Client: The target is a RelE/ParE family toxin of a type II toxin-antitoxin system from Mobiluncus mulieris, with this sequence: MIWKTKYTGEAYKQLRKMDKTAARRVESYVNELSSLNDPRQRGKALTGVFGGLWRYQVGDYRVICKIIDGELTVIVIRIAHRSRAYRE

The starting binder is a nanobody: QLQLVESGGGLVQAGGSMRLSCAASGSSGNGAMGWHRQAPGKQRELVAAILDDIIYYDDSVKGRFTISRDNTKNTVYLQMNSLKVEDTAVYYCARDARESGGLVTYWGQGTQVTVSS

Computed backbone of the complex, before any changes:
Amino acid sequence: MIWKTKYTGEAYKQLRKMDKTAARRVESYVNELSSLNDPRQRGKALTGVFGGLWRYQVGDYRVICKIIDGELTVIVIRIAHRSRAYRE
Amino acid sequence: QLQLVESGGGLVQAGGSMRLSCAASGSSGNGAMGWHRQAPGKQRELVAAILDDIIYYDDSVKGRFTISRDNTKNTVYLQMNSLKVEDTAVYYCARDARESGGLVTYWGQGTQVTVSS
Repeated sequence: MIWKTKYTGEAYKQLRKMDKTAARRVESYVNELSSLNDPRQRGKALTGVFGGLWRYQVGDYRVICKIIDGELTVIVIRIAHRSRAYRE
Repeated sequence: QLQLVESGGGLVQAGGSMRLSCAASGSSGNGAMGWHRQAPGKQRELVAAILDDIIYYDDSVKGRFTISRDNTKNTVYLQMNSLKVEDTAVYYCARDARESGGLVTYWGQGTQVTVSS
């Protein structure tokens, strides 16, 4: 099963501002999600008010995504260093 | 104990505007605040949320909806502009609060928003 992966404009800007090695790790990680039967096999659900979103840990960064089952799409919404990311 | 009271829903024509309010009574908190909605036959989905200076909007509402807060009234607002029929749903206010047992999420009773063409 192949999932599409997309970045919002804001997530893409964050990716371009990151350390290049970290950005490459994030991109590789997100690309790997496309081959899973369910991208929720990795990462963790956000809870509380932000419930319905999903997060992945990639090195020192948290990658916040929206997963749309009907479109088989994972949208990266935000990438943040875990020292500044929303905590659970 | 935190209670949430939603107001502002109702019937509106497509292209119109509506403002939802959600006032909290009880202890104040610094947790996330936001709005979810549930359309008929669909699962509840996150529409917009705010935590400190972090604001999230679902792509389907970005540019049309604005979330804001008034700390003096302990109230969160959702300004909905350029409404579409597909925005029809029950809208639920939500707030996270830190309590002795950890993070607890409080939900409002829901307010119906109906957008007619």

Where do they meet?

Consultant: Mainly at a target loop carrying G48, V49 and F50. Binder A32, L46, A49, L51, D96 and T105 surround it, and H36 and D96 hydrogen-bond to its backbone at V49. Binder L51 also reaches target Y86, Y56 rests on target L53 and I77, and D58 forms a salt bridge with target K66. Numbering is sequential along each chain, not an antibody scheme. Every structure and binding verdict here comes from computation, not experiment.

Client: Trial 1 makes the binder edits G34->T, D58->G and A94->G. What happens?

Consultant: They are predicted to diminish binding greatly. Binder G34 and A94 originally graze target V49, while D58 pairs with target K66. The variant has no reliable placement, so crowding at 34 and loss of the charge pair are only possible causes. The start remains the working design.

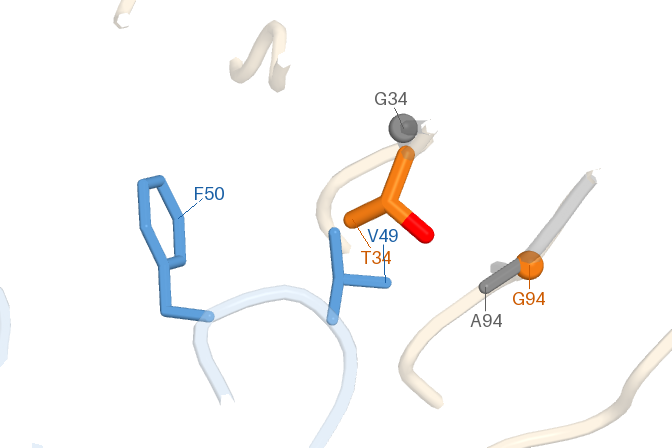
G34->T and A94->G are overlaid on the earlier pose near target V49 and F50, with old side chains gray, new ones orange and target residues blue. Throughout, dashed lines are the polar contacts of just the one model drawn; the text counts only contacts that most of the models share.

Client: What about Y56->F and R95->F in trial 2?

Consultant: Predicted binding is about the same, and neither edit is kept. F56 covers target L53 and I77 as tyrosine does, suggesting that the ring matters more than its hydroxyl. Either residue at 95 only brushes target V49.

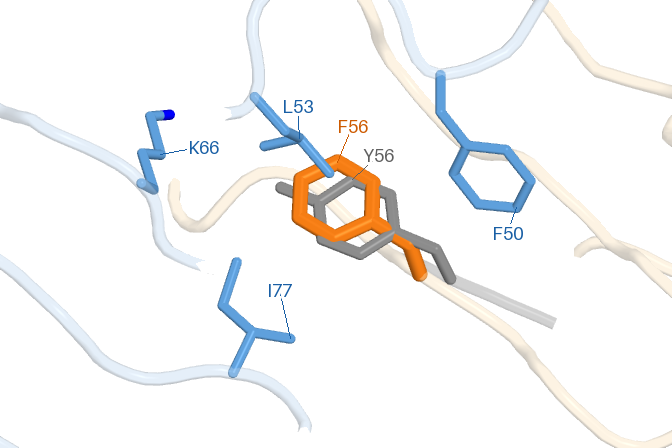
Y56->F is shown with target F50, L53, K66 and I77.

Client: Trial 3 pairs A94->D with D96->Y.

Consultant: The calculation strongly disfavors the pair. In CDR3, D96 lies against target G48 and V49 and bonds to the V49 backbone. No dependable pose emerges, but a charge at 94 and a bulky ring at 96 may both fit poorly beside that valine.

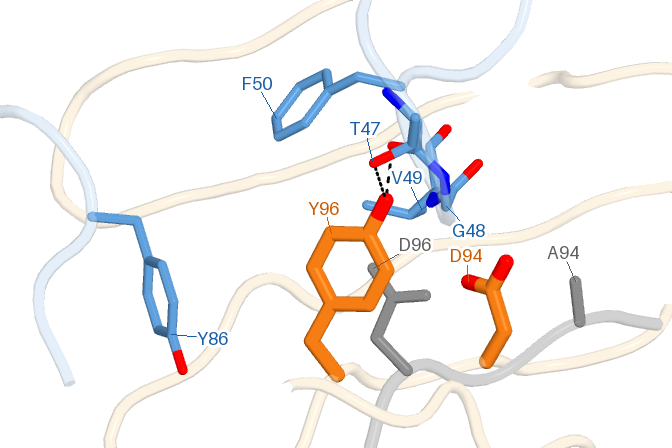
D96->Y and A94->D appear with target G48, V49, F50 and Y86.

Client: And trial 4, G31->L with G102->R?

Consultant: Expected binding is essentially unchanged, so the working design stays. Neither position holds a lasting contact with the target, before or after.

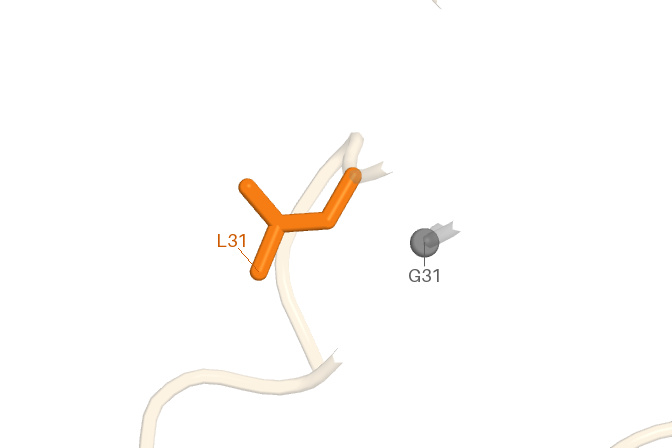
G31->L is shown, with no target residue near enough to draw.

Client: Trial 5 edits CDR2 with A49->Y and L51->N.

Consultant: This is predicted to boost binding, and it becomes the working design. Where alanine meets only target F50, Y49 also reaches V49 and hydrogen-bonds to target E88. N51 keeps leucine's contacts with target F50 and Y86. Binder H36 and A94 settle against target G51 and V49 respectively, while Y56 leaves target L53 and D96 leaves target G48. Fuller coverage of the hydrophobic loop by tyrosine is a plausible reason, though neither edit is tested alone.

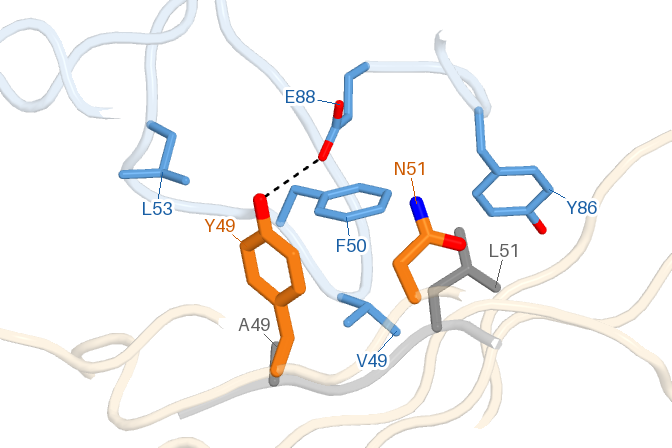
A49->Y and L51->N are shown among target V49, F50, Y86 and E88.

Client: How does trial 6 fare, with G34->L, D58->T and L103->K?

Consultant: It is expected to be a much weaker binder, and it cannot be placed with confidence. Leucine adds bulk beside target V49, and threonine removes the charge facing target K66. Binder L103 has no stable contact beforehand, so its part is unclear.

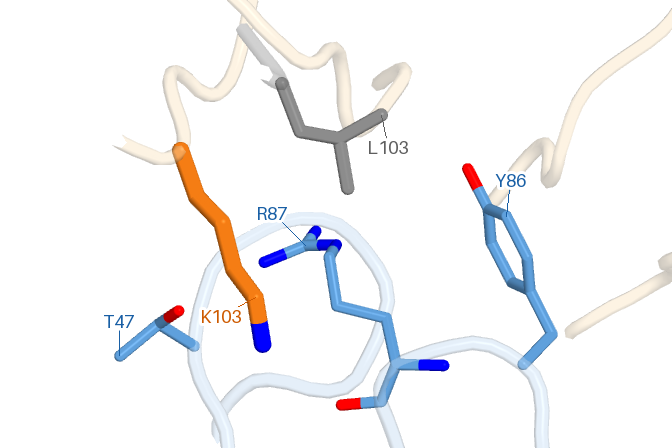
L103->K is overlaid on the earlier pose near target T47, Y86 and R87.

Client: Trial 7 brings A32->F, M33->W and Y49->F.

Consultant: The set is disfavored by the calculation and dropped. F32 adds target Y86 to its contacts, while position 33 still only skims target V49. F49 picks up target L53 but lacks the hydroxyl that bonds to E88, and binder N51 loses target F50 and Y86. Those losses may outweigh the extra aromatic contact.

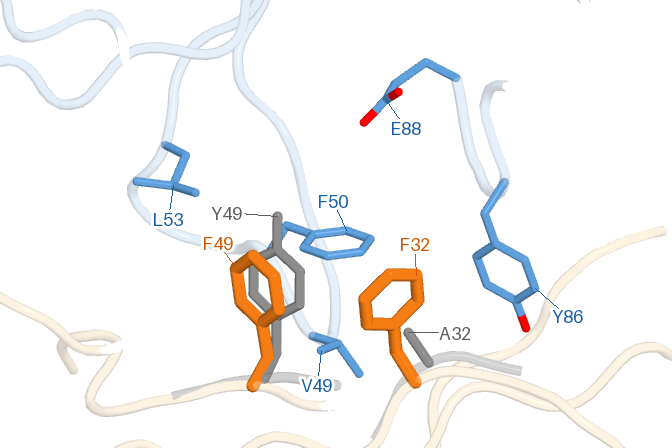
Y49->F and A32->F appear beside target V49, F50, L53, Y86 and E88.

Client: What do N51->L, I54->F and S100->G do in trial 8?

Consultant: They give what is expected to be a stronger binder, and all enter the working design. The restored L51 meets target F50 and Y86, as asparagine does. F54 spans target E10 and R78, where isoleucine reaches only R78; a flat ring may suit the carbon stems of those charged side chains. Position 100 stays off the target. Elsewhere, binder Y49 and D96 ease off target V49, D96 hydrogen-bonds to target Y86, and T105 to target R87, so the credit cannot be assigned to one edit.

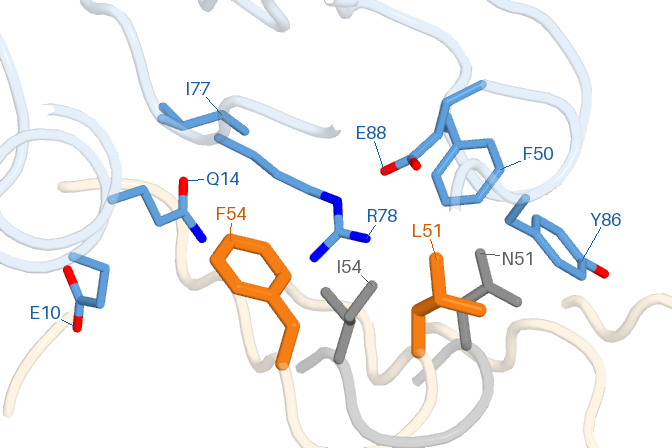
N51->L and I54->F are shown with target E10, F50, R78 and Y86.

Client: Trial 9 has F54->M, A94->L and T105->I.

Consultant: These are predicted to diminish binding sharply. M54 keeps target R78 but loses E10. L94 reaches target G48 as well as V49, and I105 stays on G48 but has no hydroxyl to bond with target R87. Added hydrophobic bulk apparently does not make up for the losses.

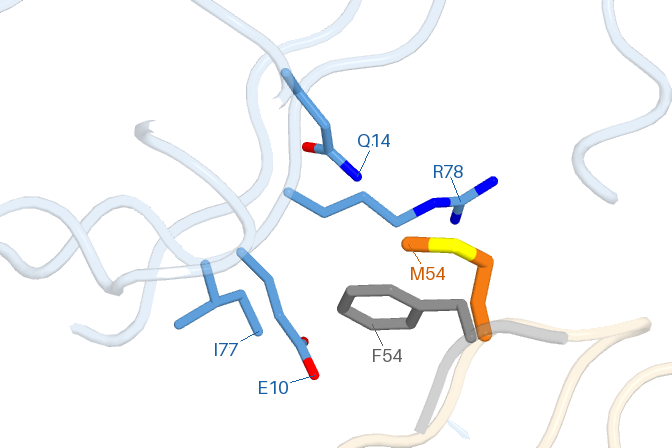
F54->M is shown near target E10, Q14, I77 and R78.

Client: Trial 10 has S28->F, G29->S and I55->T.

Consultant: The calculation favors this set, making it the working design. In CDR1, S29 offers target Y86 a hydrogen bond that glycine does not, while positions 28 and 55 make no persistent contact either way. Binder L103 gains a backbone hydrogen bond to target R87, although A32 loses its backbone bond to Y86, and L46 and L51 leave target F50. The new bonds to the target's C-terminal tail may explain the gain, but S29 is not tested alone.

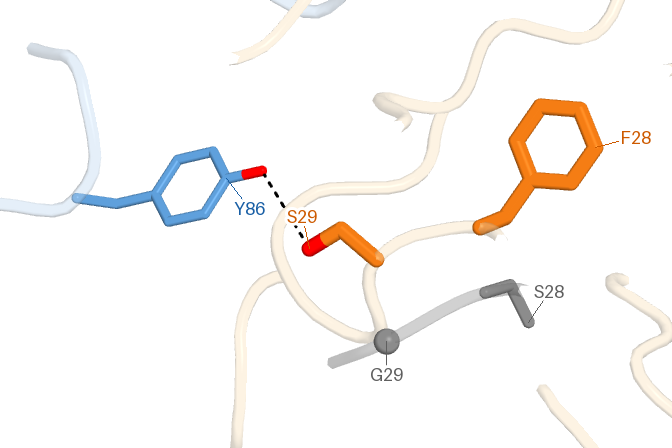
G29->S and S28->F appear with target Y86.

Client: What comes of Y56->P, A94->T and D96->Y in trial 11?

Consultant: A far weaker binder is expected, with no trustworthy pose. Proline removes the ring lying on target L53 and I77, and threonine adds a branch against target V49. By now D96 hydrogen-bonds to target Y86 and forms a salt bridge with R87, a charge pairing tyrosine cannot supply. Any of these could contribute.

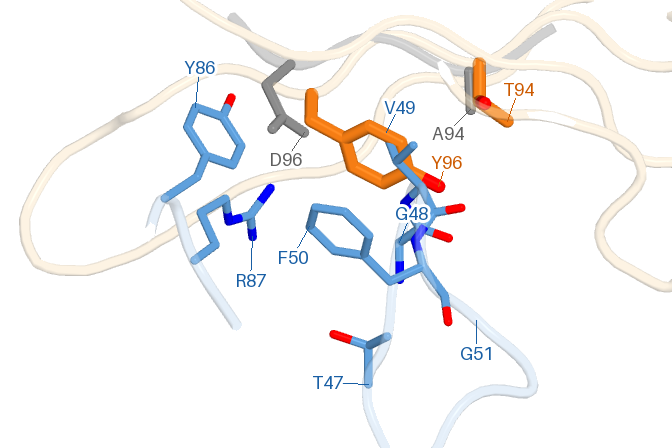
D96->Y and A94->T are overlaid on the earlier pose by target V49, Y86 and R87.

Client: Trial 12 combines F54->M and D96->E.

Consultant: The combination is heavily disfavored by the calculation. M54 again loses target E10. E96 keeps the negative charge, yet its bonds to target Y86 and R87 fade to glancing contact, and binder L103 and T105 lose their bonds to R87 too. This suggests that length matters at 96 as well as charge, though M54 may share the blame.

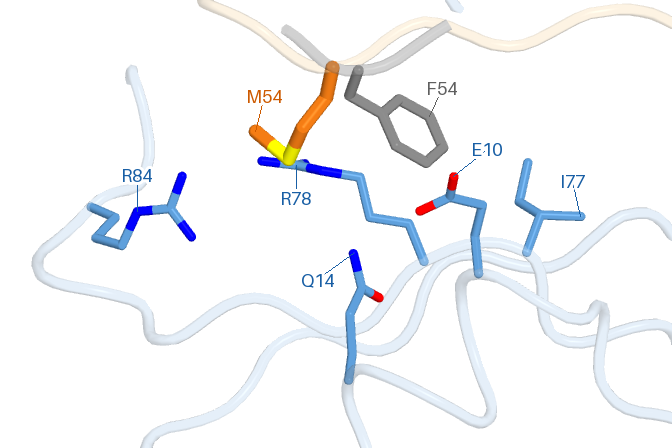
F54->M is drawn with target E10, Q14, R78 and R84.

Client: And S29->Y, G34->S and D96->S in trial 13?

Consultant: Predicted binding diminishes greatly. Y29 trades the bond to target Y86 for contact with E88, and S96 lets go of both Y86 and R87. Binder A32 and L51 also lose Y86. S34 does bond to the target's V49 backbone, and binder D52 pairs with R87, but these seem poor compensation for the looser hold on the tail.

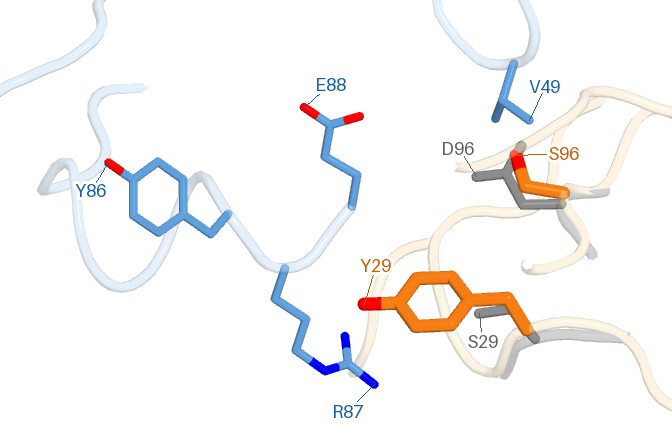
D96->S and S29->Y are shown with target V49, Y86, R87 and E88.

Client: Trial 14 tries A32->F with A94->Y.

Consultant: The calculation strongly disfavors it and finds no convincing pose. Both alanines sit against target V49, with A32 also touching F50 and Y86. There is probably too little room for both rings.

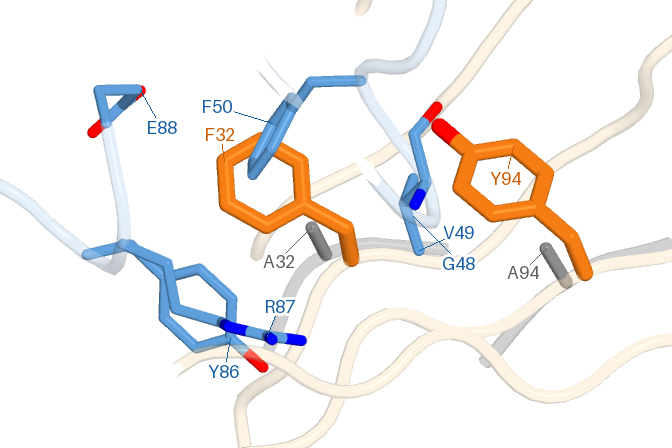
A32->F and A94->Y are overlaid on the earlier pose around target V49, F50 and Y86.

Client: How about Y49->V and D58->N, trial 15?

Consultant: That variant is expected to be a weaker binder. Binder position 49 shifts from target F50 and L53 to target V49 and F50, and neutral N58 gives up the salt bridge with target K66. Binder L51 and F54 gain target F50, but F54 loses E10 and the hold on R87 loosens. The missing ring, the missing charge or both could be responsible.

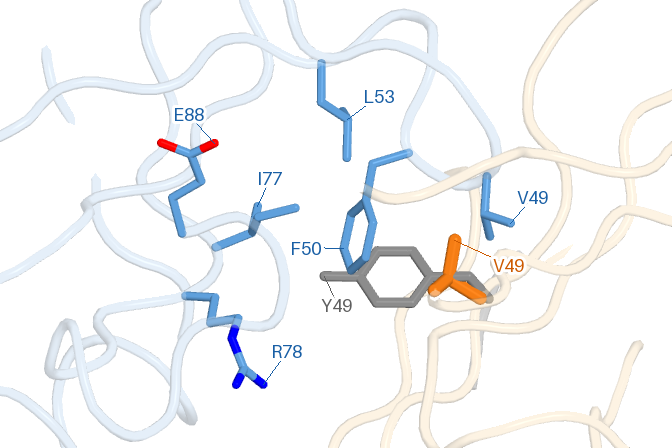
Y49->V appears with target V49, F50 and L53.

Client: Trial 16 makes G34->F, Y49->L and D58->W.

Consultant: These edits are predicted to diminish binding severely. They put a ring where glycine grazes target V49, remove the tyrosine from target F50 and L53, and take away the partner of target K66. The variant's placement is uncertain, so its contacts cannot tell us which matters most.

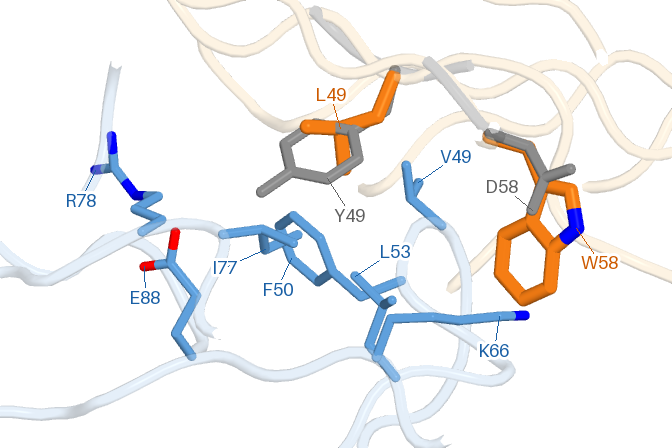
Y49->L and D58->W are overlaid on the earlier pose near target F50, L53 and K66.

Client: What about trial 17, with Y49->T, F54->N and L103->W?

Consultant: It is disfavored by a wide margin in the calculation. T49 swaps target L53 for V49, and N54 falls away from target E10 and R78. W103 still lies on target Y86 and R87, but without leucine's backbone bond to R87. Small polar residues seem poor substitutes for the CDR2 rings, despite some contacts regained elsewhere.

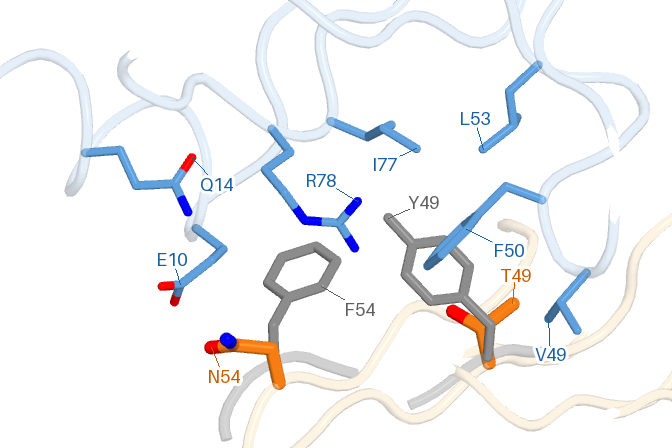
Y49->T and F54->N are shown with target E10, F50, L53 and R78.

Client: Trial 18 combines A32->W, Y49->I and T105->L.

Consultant: The result is expected to be a much weaker binder. W32 extends to target R78, but I49 exchanges target L53 for V49, and L105 loses the hydrogen bond to target R87. Binder H36, L51 and A94 also lose packing, perhaps because tryptophan props the surfaces apart.

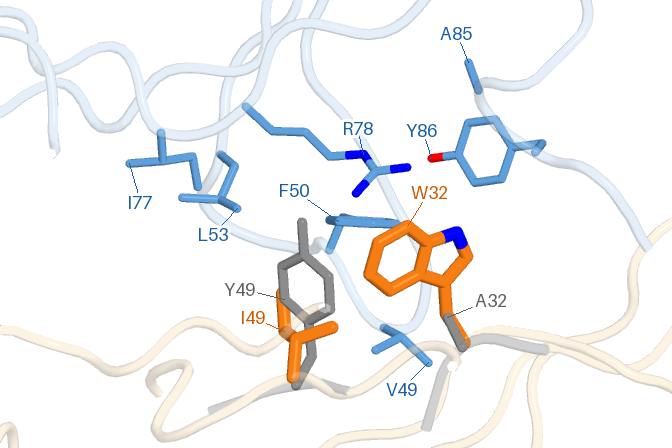
A32->W and Y49->I appear among target V49, F50, L53, R78 and Y86.

Client: Which design comes out best overall?

Consultant: The working design from trial 10, predicted to bind far better than the start. It carries S28->F, G29->S, A49->Y, I54->F, I55->T and S100->G, with position 51 back at leucine: QLQLVESGGGLVQAGGSMRLSCAASGSFSNGAMGWHRQAPGKQRELVAYILDDFTYYDDSVKGRFTISRDNTKNTVYLQMNSLKVEDTAVYYCARDAREGGGLVTYWGQGTQVTVSS

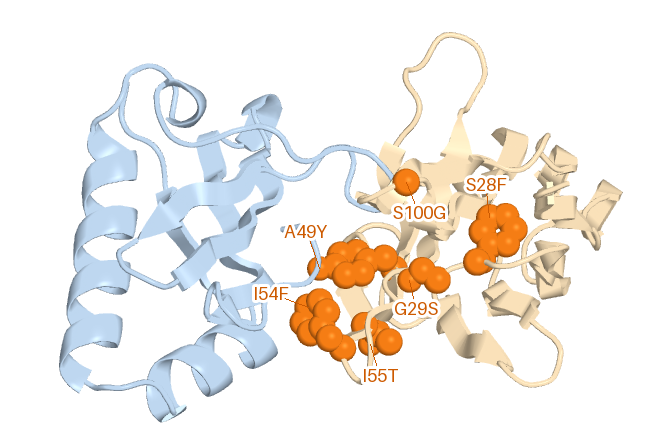
The final complex has the target in pale blue and the binder in pale orange, with side chains that differ from the start as orange spheres.

Client: So what does this target want from a binder?

Consultant: The predictions favor aromatic coverage from CDR2: Y49 on target F50 and L53, F54 across target E10 and R78, and tyrosine or phenylalanine at 56 over target L53 and I77. Around target V49 they favor small residues, binder A32, G34 and A94, with H36 bonding to the loop's backbone.

They also favor well-placed polar partners. Binder S29 and D96 bond to target Y86; D96, T105 and the L103 backbone hold target R87; and D58 pairs with target K66.

Because the edits come in groups, each preference is an inference. With that caution, the predictions argue against enlarging 32 or 34, replacing A94 or the aspartates at 58 and 96, giving up Y49 or F54, and putting a purely hydrophobic side chain at 105.